Mutational analysis of a minibinder against a PPM-type phosphatase domain

The starting design was a 66-residue minibinder that laid one strand and one helix against a PPM-type phosphatase domain-containing protein from Hyphomicrobiales. All structures and effects on binding described here came from computation rather than experiment.

Target sequence: MELDWAVHVRSYPGAPRGGDSGIVIPARDGALAALIDGAGHGLSAYHIAERARTFVYDNPDGEPDALLERLDQTLRGTSGAAISIARLRNGELSFCGIGNVQASLALRPLEMRVGVVGLRMRRPKIIRTELKRDVWFLMHTDGLSSPTHIPVGSAVHVARSLVEKFGSHNDDASVLALRWREPVR

Starting design: LELNFEDDSEDPKSIFKAAKKVVKKAAKLIKKKKEEGNAKLKVGSVVYTFKFSPDGKLTEETESPA

Predicted starting complex, target first:
Amino acid sequence: MELDWAVHVRSYPGAPRGGDSGIVIPARDGALAALIDGAGHGLSAYHIAERARTFVYDNPDGEPDALLERLDQTLRGTSGAAISIARLRNGELSFCGIGNVQASLALRPLEMRVGVVGLRMRRPKIIRTELKRDVWFLMHTDGLSSPTHIPVGSAVHVARSLVEKFGSHNDDASVLALRWREPVR
Amino acid sequence: LELNFEDDSEDPKSIFKAAKKVVKKAAKLIKKKKEEGNAKLKVGSVVYTFKFSPDGKLTEETESPA
Repeated sequence: MELDWAVHVRSYPGAPRGGDSGIVIPARDGALAALIDGAGHGLSAYHIAERARTFVYDNPDGEPDALLERLDQTLRGTSGAAISIARLRNGELSFCGIGNVQASLALRPLEMRVGVVGLRMRRPKIIRTELKRDVWFLMHTDGLSSPTHIPVGSAVHVARSLVEKFGSHNDDASVLALRWREPVR
Repeated sequence: LELNFEDDSEDPKSIFKAAKKVVKKAAKLIKKKKEEGNAKLKVGSVVYTFKFSPDGKLTEETESPA
């Protein structure tokens, strides 16, 4: 399995720091991916997202729903975050999202639960589905309008182009792009 | 202005810490020069590209495989 992935974050120019943060941790048969939108604005949103990102880096073997349960405890007492987490393993995608960090397969949306991790979170519900070879898994924060097409290219080109084309100039905008390919023999 | 950095860290926590250090260092240099700039960090299996405004503010960040 060969992974093509990128995380691209563009900060709102009128604010000192953005609250968007993304993670991909490659594994032998896939990856763990998360996209985080820290609640609030400025420095407090940044610190919430940084705490969540650090927690995911420290717990790379967790399932998406279990990670969200633990993140809810970790972010307790803060303004919280919208968080979507996916694990790819042998072509199976396990997805769980709380809030409004959108996720899609070939632009077909995956269902999430309303809420705020660390503040108001219902029990997460995991979705298990197939990620077929060469199909784009995308996550994006609410600073992007829903993309209507995916440009041809690498994950870096896709993530940057989607932020440029669909990102609001009045908000932080972030994309995580992931696909897997068969190794060239 | 283009800055290039490398780091030998391999574990995710050390990689993240290295990225934060590069951002702080690059921001200071770019603010001194008063022109926009980029910093690139190669660390472990990851590449970071950071873009800064002339006042040293980090405006864009891309993370991808090395």

The binder's fourth strand paired with a target strand, forming backbone hydrogen bonds from T59, E61 and E63 to target S11, V9 and V7, respectively. Along it, binder E60 lay against target H8 and R10, T62 hydrogen-bonded to target H8 and R160, E61 and E63 formed salt bridges with target R53, and P65 rested on target W5. From the binder's first helix, P12, F16 and K20 met the target helix carrying E50, R53 and Y57, while binder K57 reached from a loop to the target backbone.

With E60Q and E63K, the first variant was predicted to grip the target far worse than the starting design. No reliable pose emerged. Binder E60 had lain beside target R10, and E63 had bonded to target R53 and Y57. Removing one acid and reversing the other's charge plausibly suited this arginine-bearing surface poorly, although their effects could not be separated.

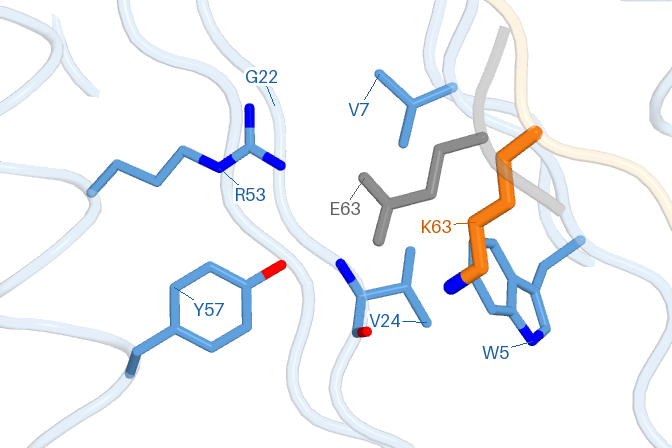
E63K laid onto the starting pose near target W5, V7, R53 and Y57, with the old side chain gray, the new one orange and target residues blue. Dashes in these pictures mark polar contacts in a single prediction; the description keeps to bonds found in a majority of the models.

With F16M and E60K, predicted binding came out much weaker than for the running best, still the starting design. Again the binder could not be placed with confidence. Methionine replaced a ring that had rested on target E50, R53 and Y57, and lysine brought positive charge toward target R10. Either could have been responsible.

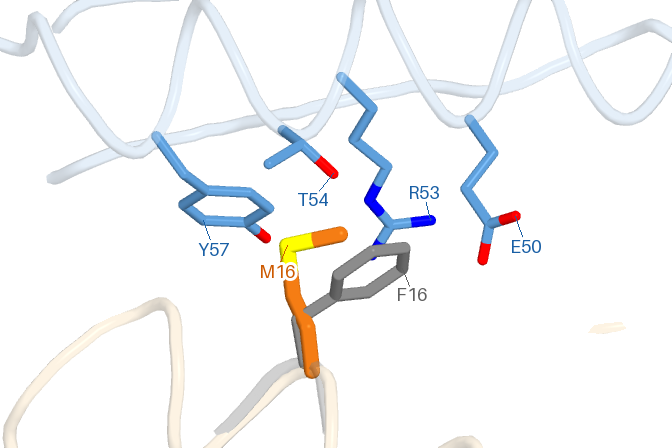
F16M laid onto the starting pose near target E50, R53, T54 and Y57.

Following F16Y, the binder was expected to bind more tightly, and this variant became the running best. Tyrosine kept phenylalanine's packing and added a hydrogen bond to target E50, suggesting that a hydroxyl suited the polar edge of this patch. Elsewhere, binder T49 gained a hydrogen bond to target R160 and S64 settled against target A6, while binder E61 lost its salt bridge and E63 its bond to target Y57.

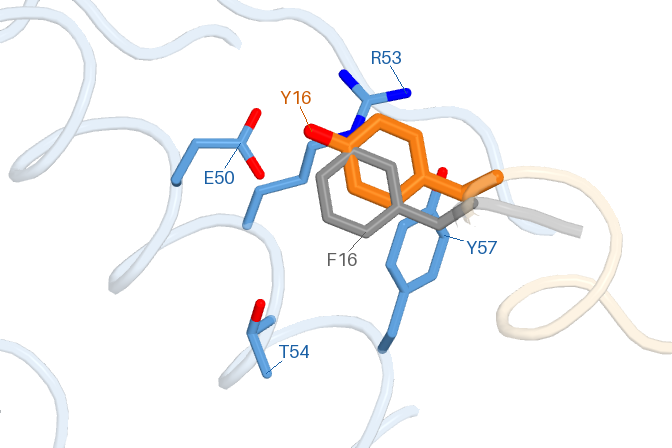
F16Y beside target E50, R53, T54 and Y57.

With T62S, the modelled grip was far worse than that of the running best. Threonine on the fourth strand had hydrogen-bonded to target H8 and R160 and packed against V156 and R160. Serine retained only the H8 bond, and binder K20, T49 and K57 also lost polar contacts. Threonine's methyl group probably both filled space and oriented the hydroxyl.

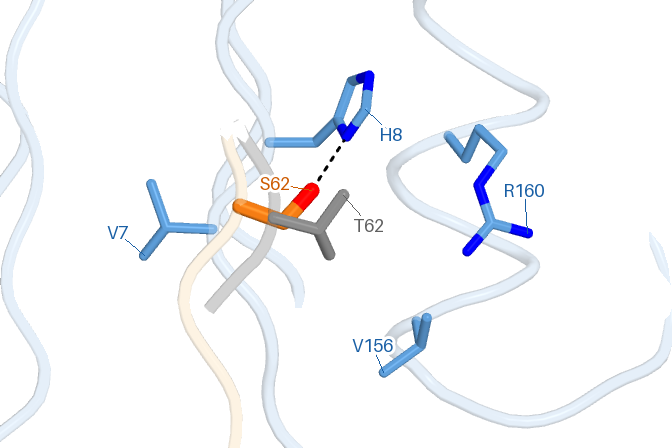
T62S among target V7, H8, V156 and R160.

With L58I, computed binding was much weaker. Both side chains at this binder loop position only grazed target S11, but neighbouring binder K57 lost its hydrogen bonds to the backbone of target P13 and A15. Isoleucine branches closer to the main chain and may have reshaped the loop.

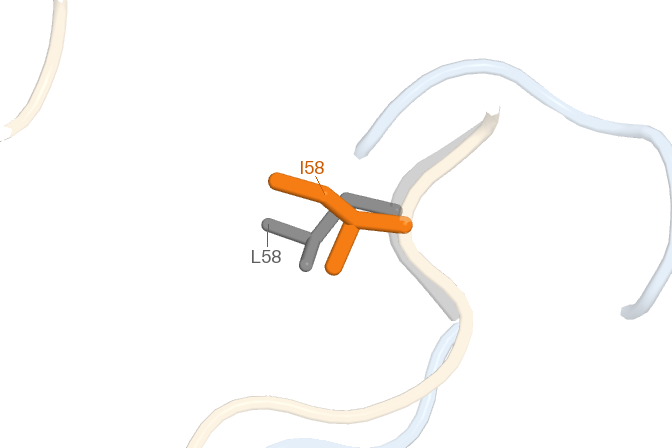
L58I, with no target residue near enough to be drawn.

Following E60A and S64Q, the binder was predicted to bind less tightly. Alanine still touched target R10 but no longer H8, and glutamine contacted target V156 where serine had met A6. Binder T49 and K57 also lost hydrogen bonds. The missing reach and charge at binder position 60 offered one explanation, though S64Q may have contributed.

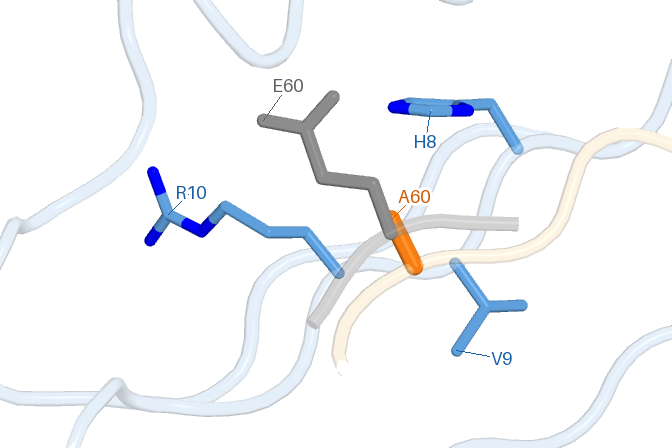
E60A beside target H8, V9 and R10.

With K13Y and K57R, the predicted grip was worse. K13, in the binder's first helix, had formed a salt bridge with target D58, whereas tyrosine merely brushed that area. Binder K57 had hydrogen-bonded to the backbone of target Y12, P13 and A15 and packed on P13 and P16; arginine, despite its similar charge, only skimmed this loop.

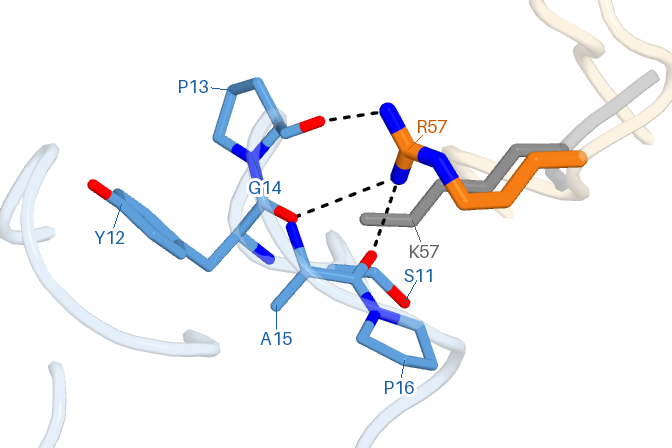
K57R beside the target segment from S11 to P16.

With K13Y alone, predicted binding again came out weaker, so this mutation needed no help from K57R to lower it. Tyrosine packed on target Y57, and binder P12 gained contact with target I25, but the salt bridge to target D58 was gone, as were bonds from binder K57 to target P13 and A15. A positive side chain appeared to suit the acidic neighbour better than a ring did.

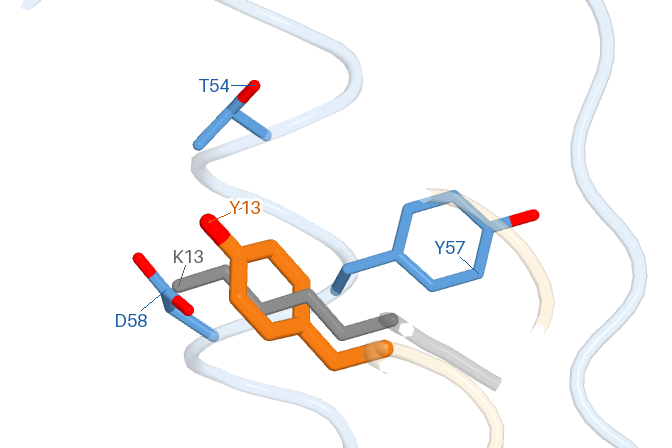
K13Y near target T54, Y57 and D58.

Following E60K and S64D, the binder was expected to bind far less tightly. It found no dependable pose. The mutations replaced fourth-strand residues that had packed on target H8, R10 and A6. Both variants carrying E60K had now behaved this way, consistent with repulsion from target R10, although neither tested it alone.

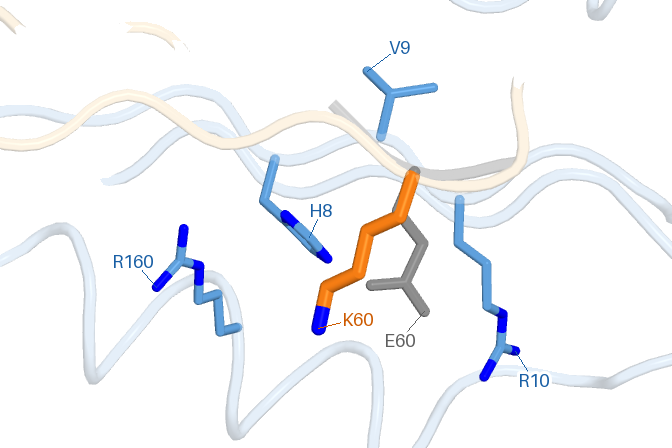
E60K laid onto the running best's pose near target H8, V9, R10 and R160.

With K57N and E61S, the binder was predicted to grip better, and both mutations were carried forward with F16Y as the running best. Asparagine gave up lysine's hydrogen bonds to the target loop and kept only the packing on target P16. Serine preserved the backbone bonds to target H8 and V9, while binder E63 lost its salt bridge with target R53. These contacts did not explain the gain, but it suggested that the lysine's bonds were dispensable and not the whole reason for earlier losses.

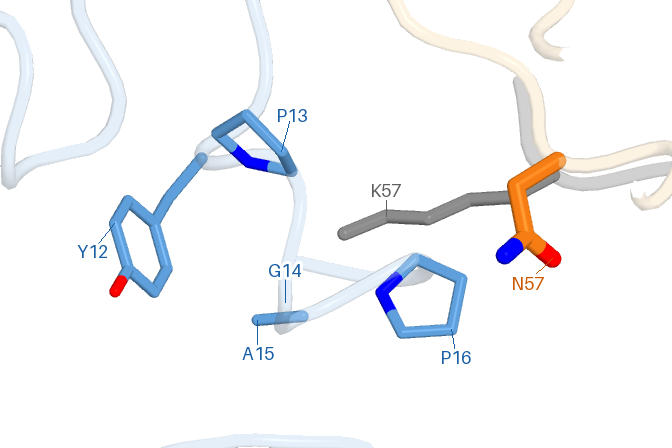
K57N beside the target segment from Y12 to P16.

With V23M and E63I, modelled binding was weaker than for the new running best. Binder position 23, in the first helix, had no lasting target contact before or after. Isoleucine kept the backbone bond to target V7 and the packing on W5, and added packing on V7. However, binder K13 lost contact with target Y57, and S64 with target A6. Methionine might have disturbed the helix, but the pair left the cause open.

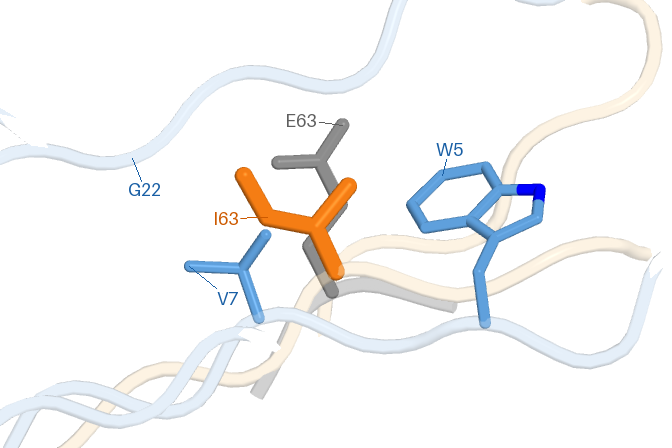
E63I near target W5, V7 and G22.

Following N38I and V43I, predicted binding was far less tight. Neither position, both in the binder's second strand, made steady target contact in either form. Binder E63 regained its salt bridge, while K13 lost contact with target Y57 and T49 its bond to target R160. Any effect was presumably indirect, through the binder's fold.

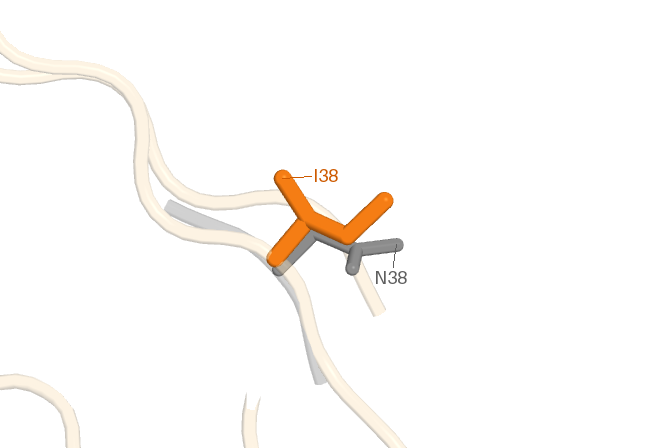
N38I, with no target residue within drawing range.

With P12A and P65R, the computed grip was far worse. Alanine still packed on target I25 and Y57, and arginine on target W5, but binder K13 and Y16 lost packing on target Y57 and E50, respectively. The prolines may have supplied rigidity, one early in the helix and the other at the end of the pairing strand.

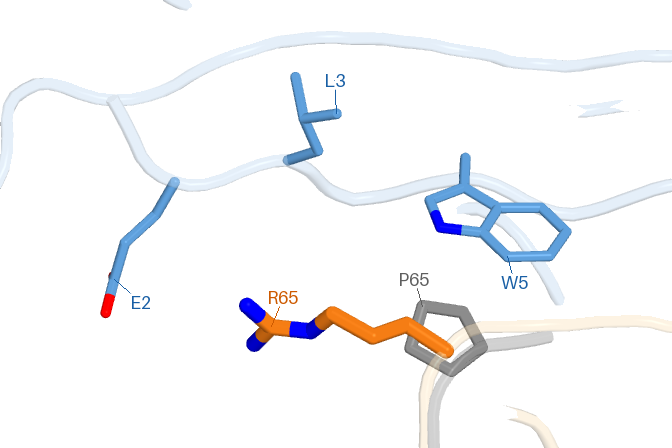
P65R near target E2, L3 and W5.

With L58H and P65F, predicted binding came out much weaker. Histidine, like leucine, hardly reached target S11 and P16, and phenylalanine took over proline's contact with target W5. Binder E63 regained its salt bridge, but K13, Y16 and T62 each lost packing. An aromatic partner for W5 thus brought no evident advantage in this combination.

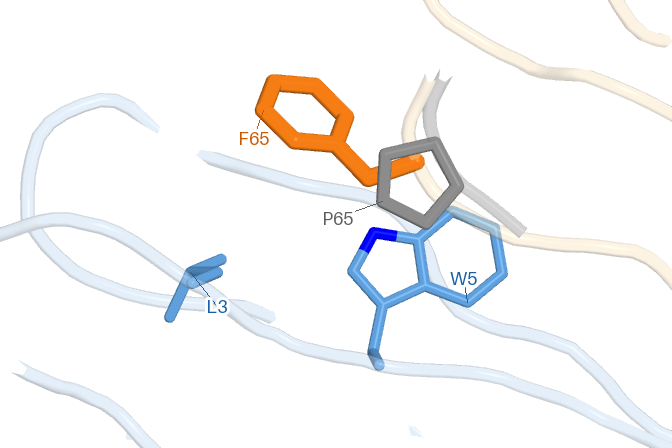
P65F beside target L3 and W5.

Following E60Q and S64M, the binder was expected to bind much less tightly. Glutamine kept the packing on target H8 and R10 and added a hydrogen bond to H8, while methionine met target V156 instead of A6. Binder T62 lost its own contact with V156 and K13 left target Y57, though E63 regained its salt bridge. Lost charge at binder position 60 or crowding from position 64 could each have accounted for the result.

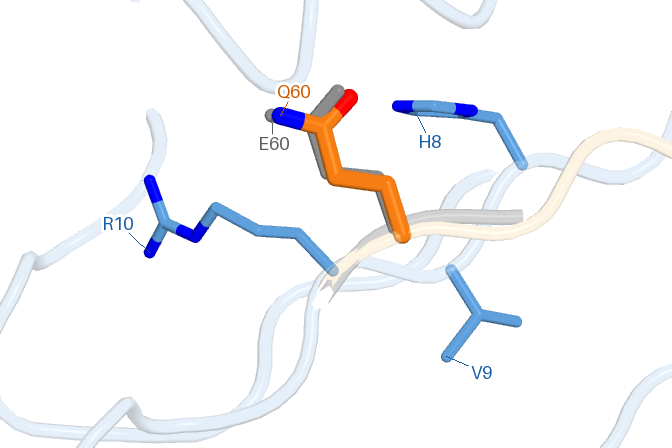
E60Q beside target H8, V9 and R10.

With V46M, the modelled grip was worse. Valine in the binder's third strand had made no steady target contact, whereas methionine reached target W5, and binder E63 again paired with target R53. The added contacts did not account for the decline; valine's preference for strands may have mattered more.

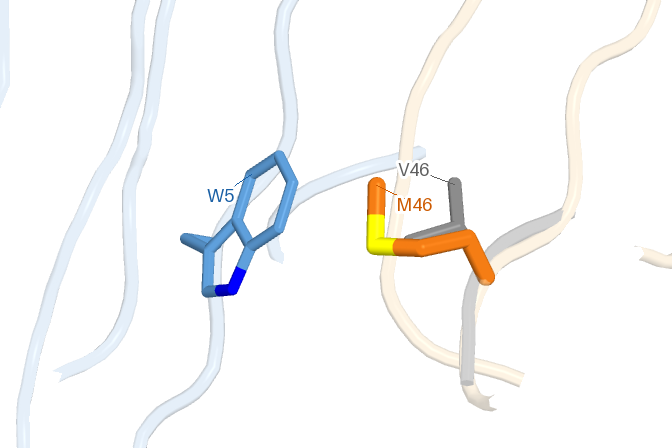
V46M beside target W5.

With S61E and E63I, predicted binding came out stronger, and this variant became the running best. Restoring glutamate at binder position 61 kept the backbone pairing with target V9, lost the bond to H8 and recovered the salt bridge with R53. Isoleucine again packed on target W5 and V7. Binder P12 and Y16 gained packing on target P60 and T54, K13 packed on target D58 but lost that salt bridge and its Y57 contact, and T49 lost its bond to target R160. Since E63I had accompanied a loss when paired with V23M, context evidently mattered. Plausibly, E61 satisfied the target arginine while I63 covered the neighbouring hydrophobic patch, but neither was tested alone.

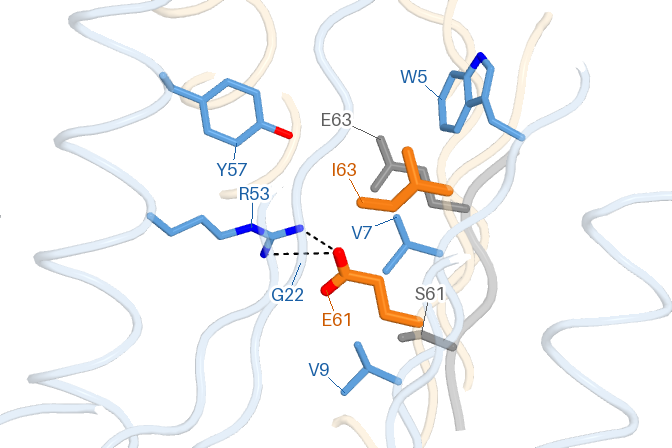
E63I and S61E among target W5, V7, V9, G22, R53 and Y57.

This last variant was the best overall, with a confidently modelled interface and far stronger predicted binding than the starting design. It differed from the start by F16Y, K57N and E63I. In its structure, binder V46 also packed on target W5 and P26, and Y48 hydrogen-bonded to target Y57.

Final design: LELNFEDDSEDPKSIYKAAKKVVKKAAKLIKKKKEEGNAKLKVGSVVYTFKFSPDGNLTEETISPA

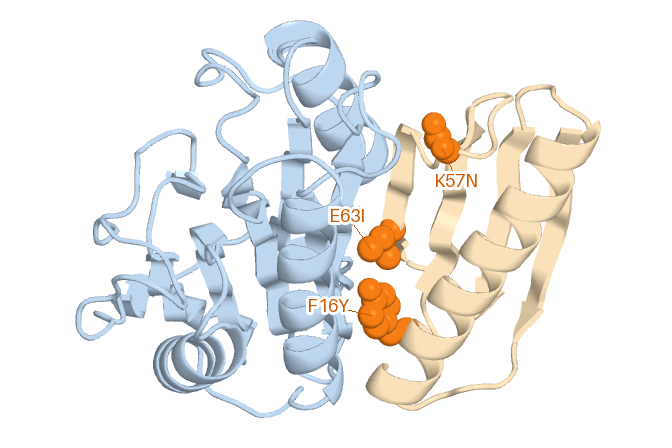
The final complex, with the target pale blue, the binder pale orange and side chains that differ from the start as orange spheres.

Taken together, the predictions favored a binder strand paired with target V7, V9 and S11, beside a helix resting on the face bearing target E50, R53 and Y57. Single mutations gave the clearest guidance: tyrosine at binder position 16 for packing and hydrogen bonding, threonine at 62 against target H8 and R160, lysine at 13 near target D58, leucine at 58 and valine at 46. Paired mutations more tentatively favored glutamates at 60 and 61 near target R10 and R53, isoleucine at 63 over target W5 and V7, asparagine at 57 and prolines at 12 and 65. They argued against lysine facing the target's arginines, longer side chains at binder position 64, and added bulk at binder positions away from the interface.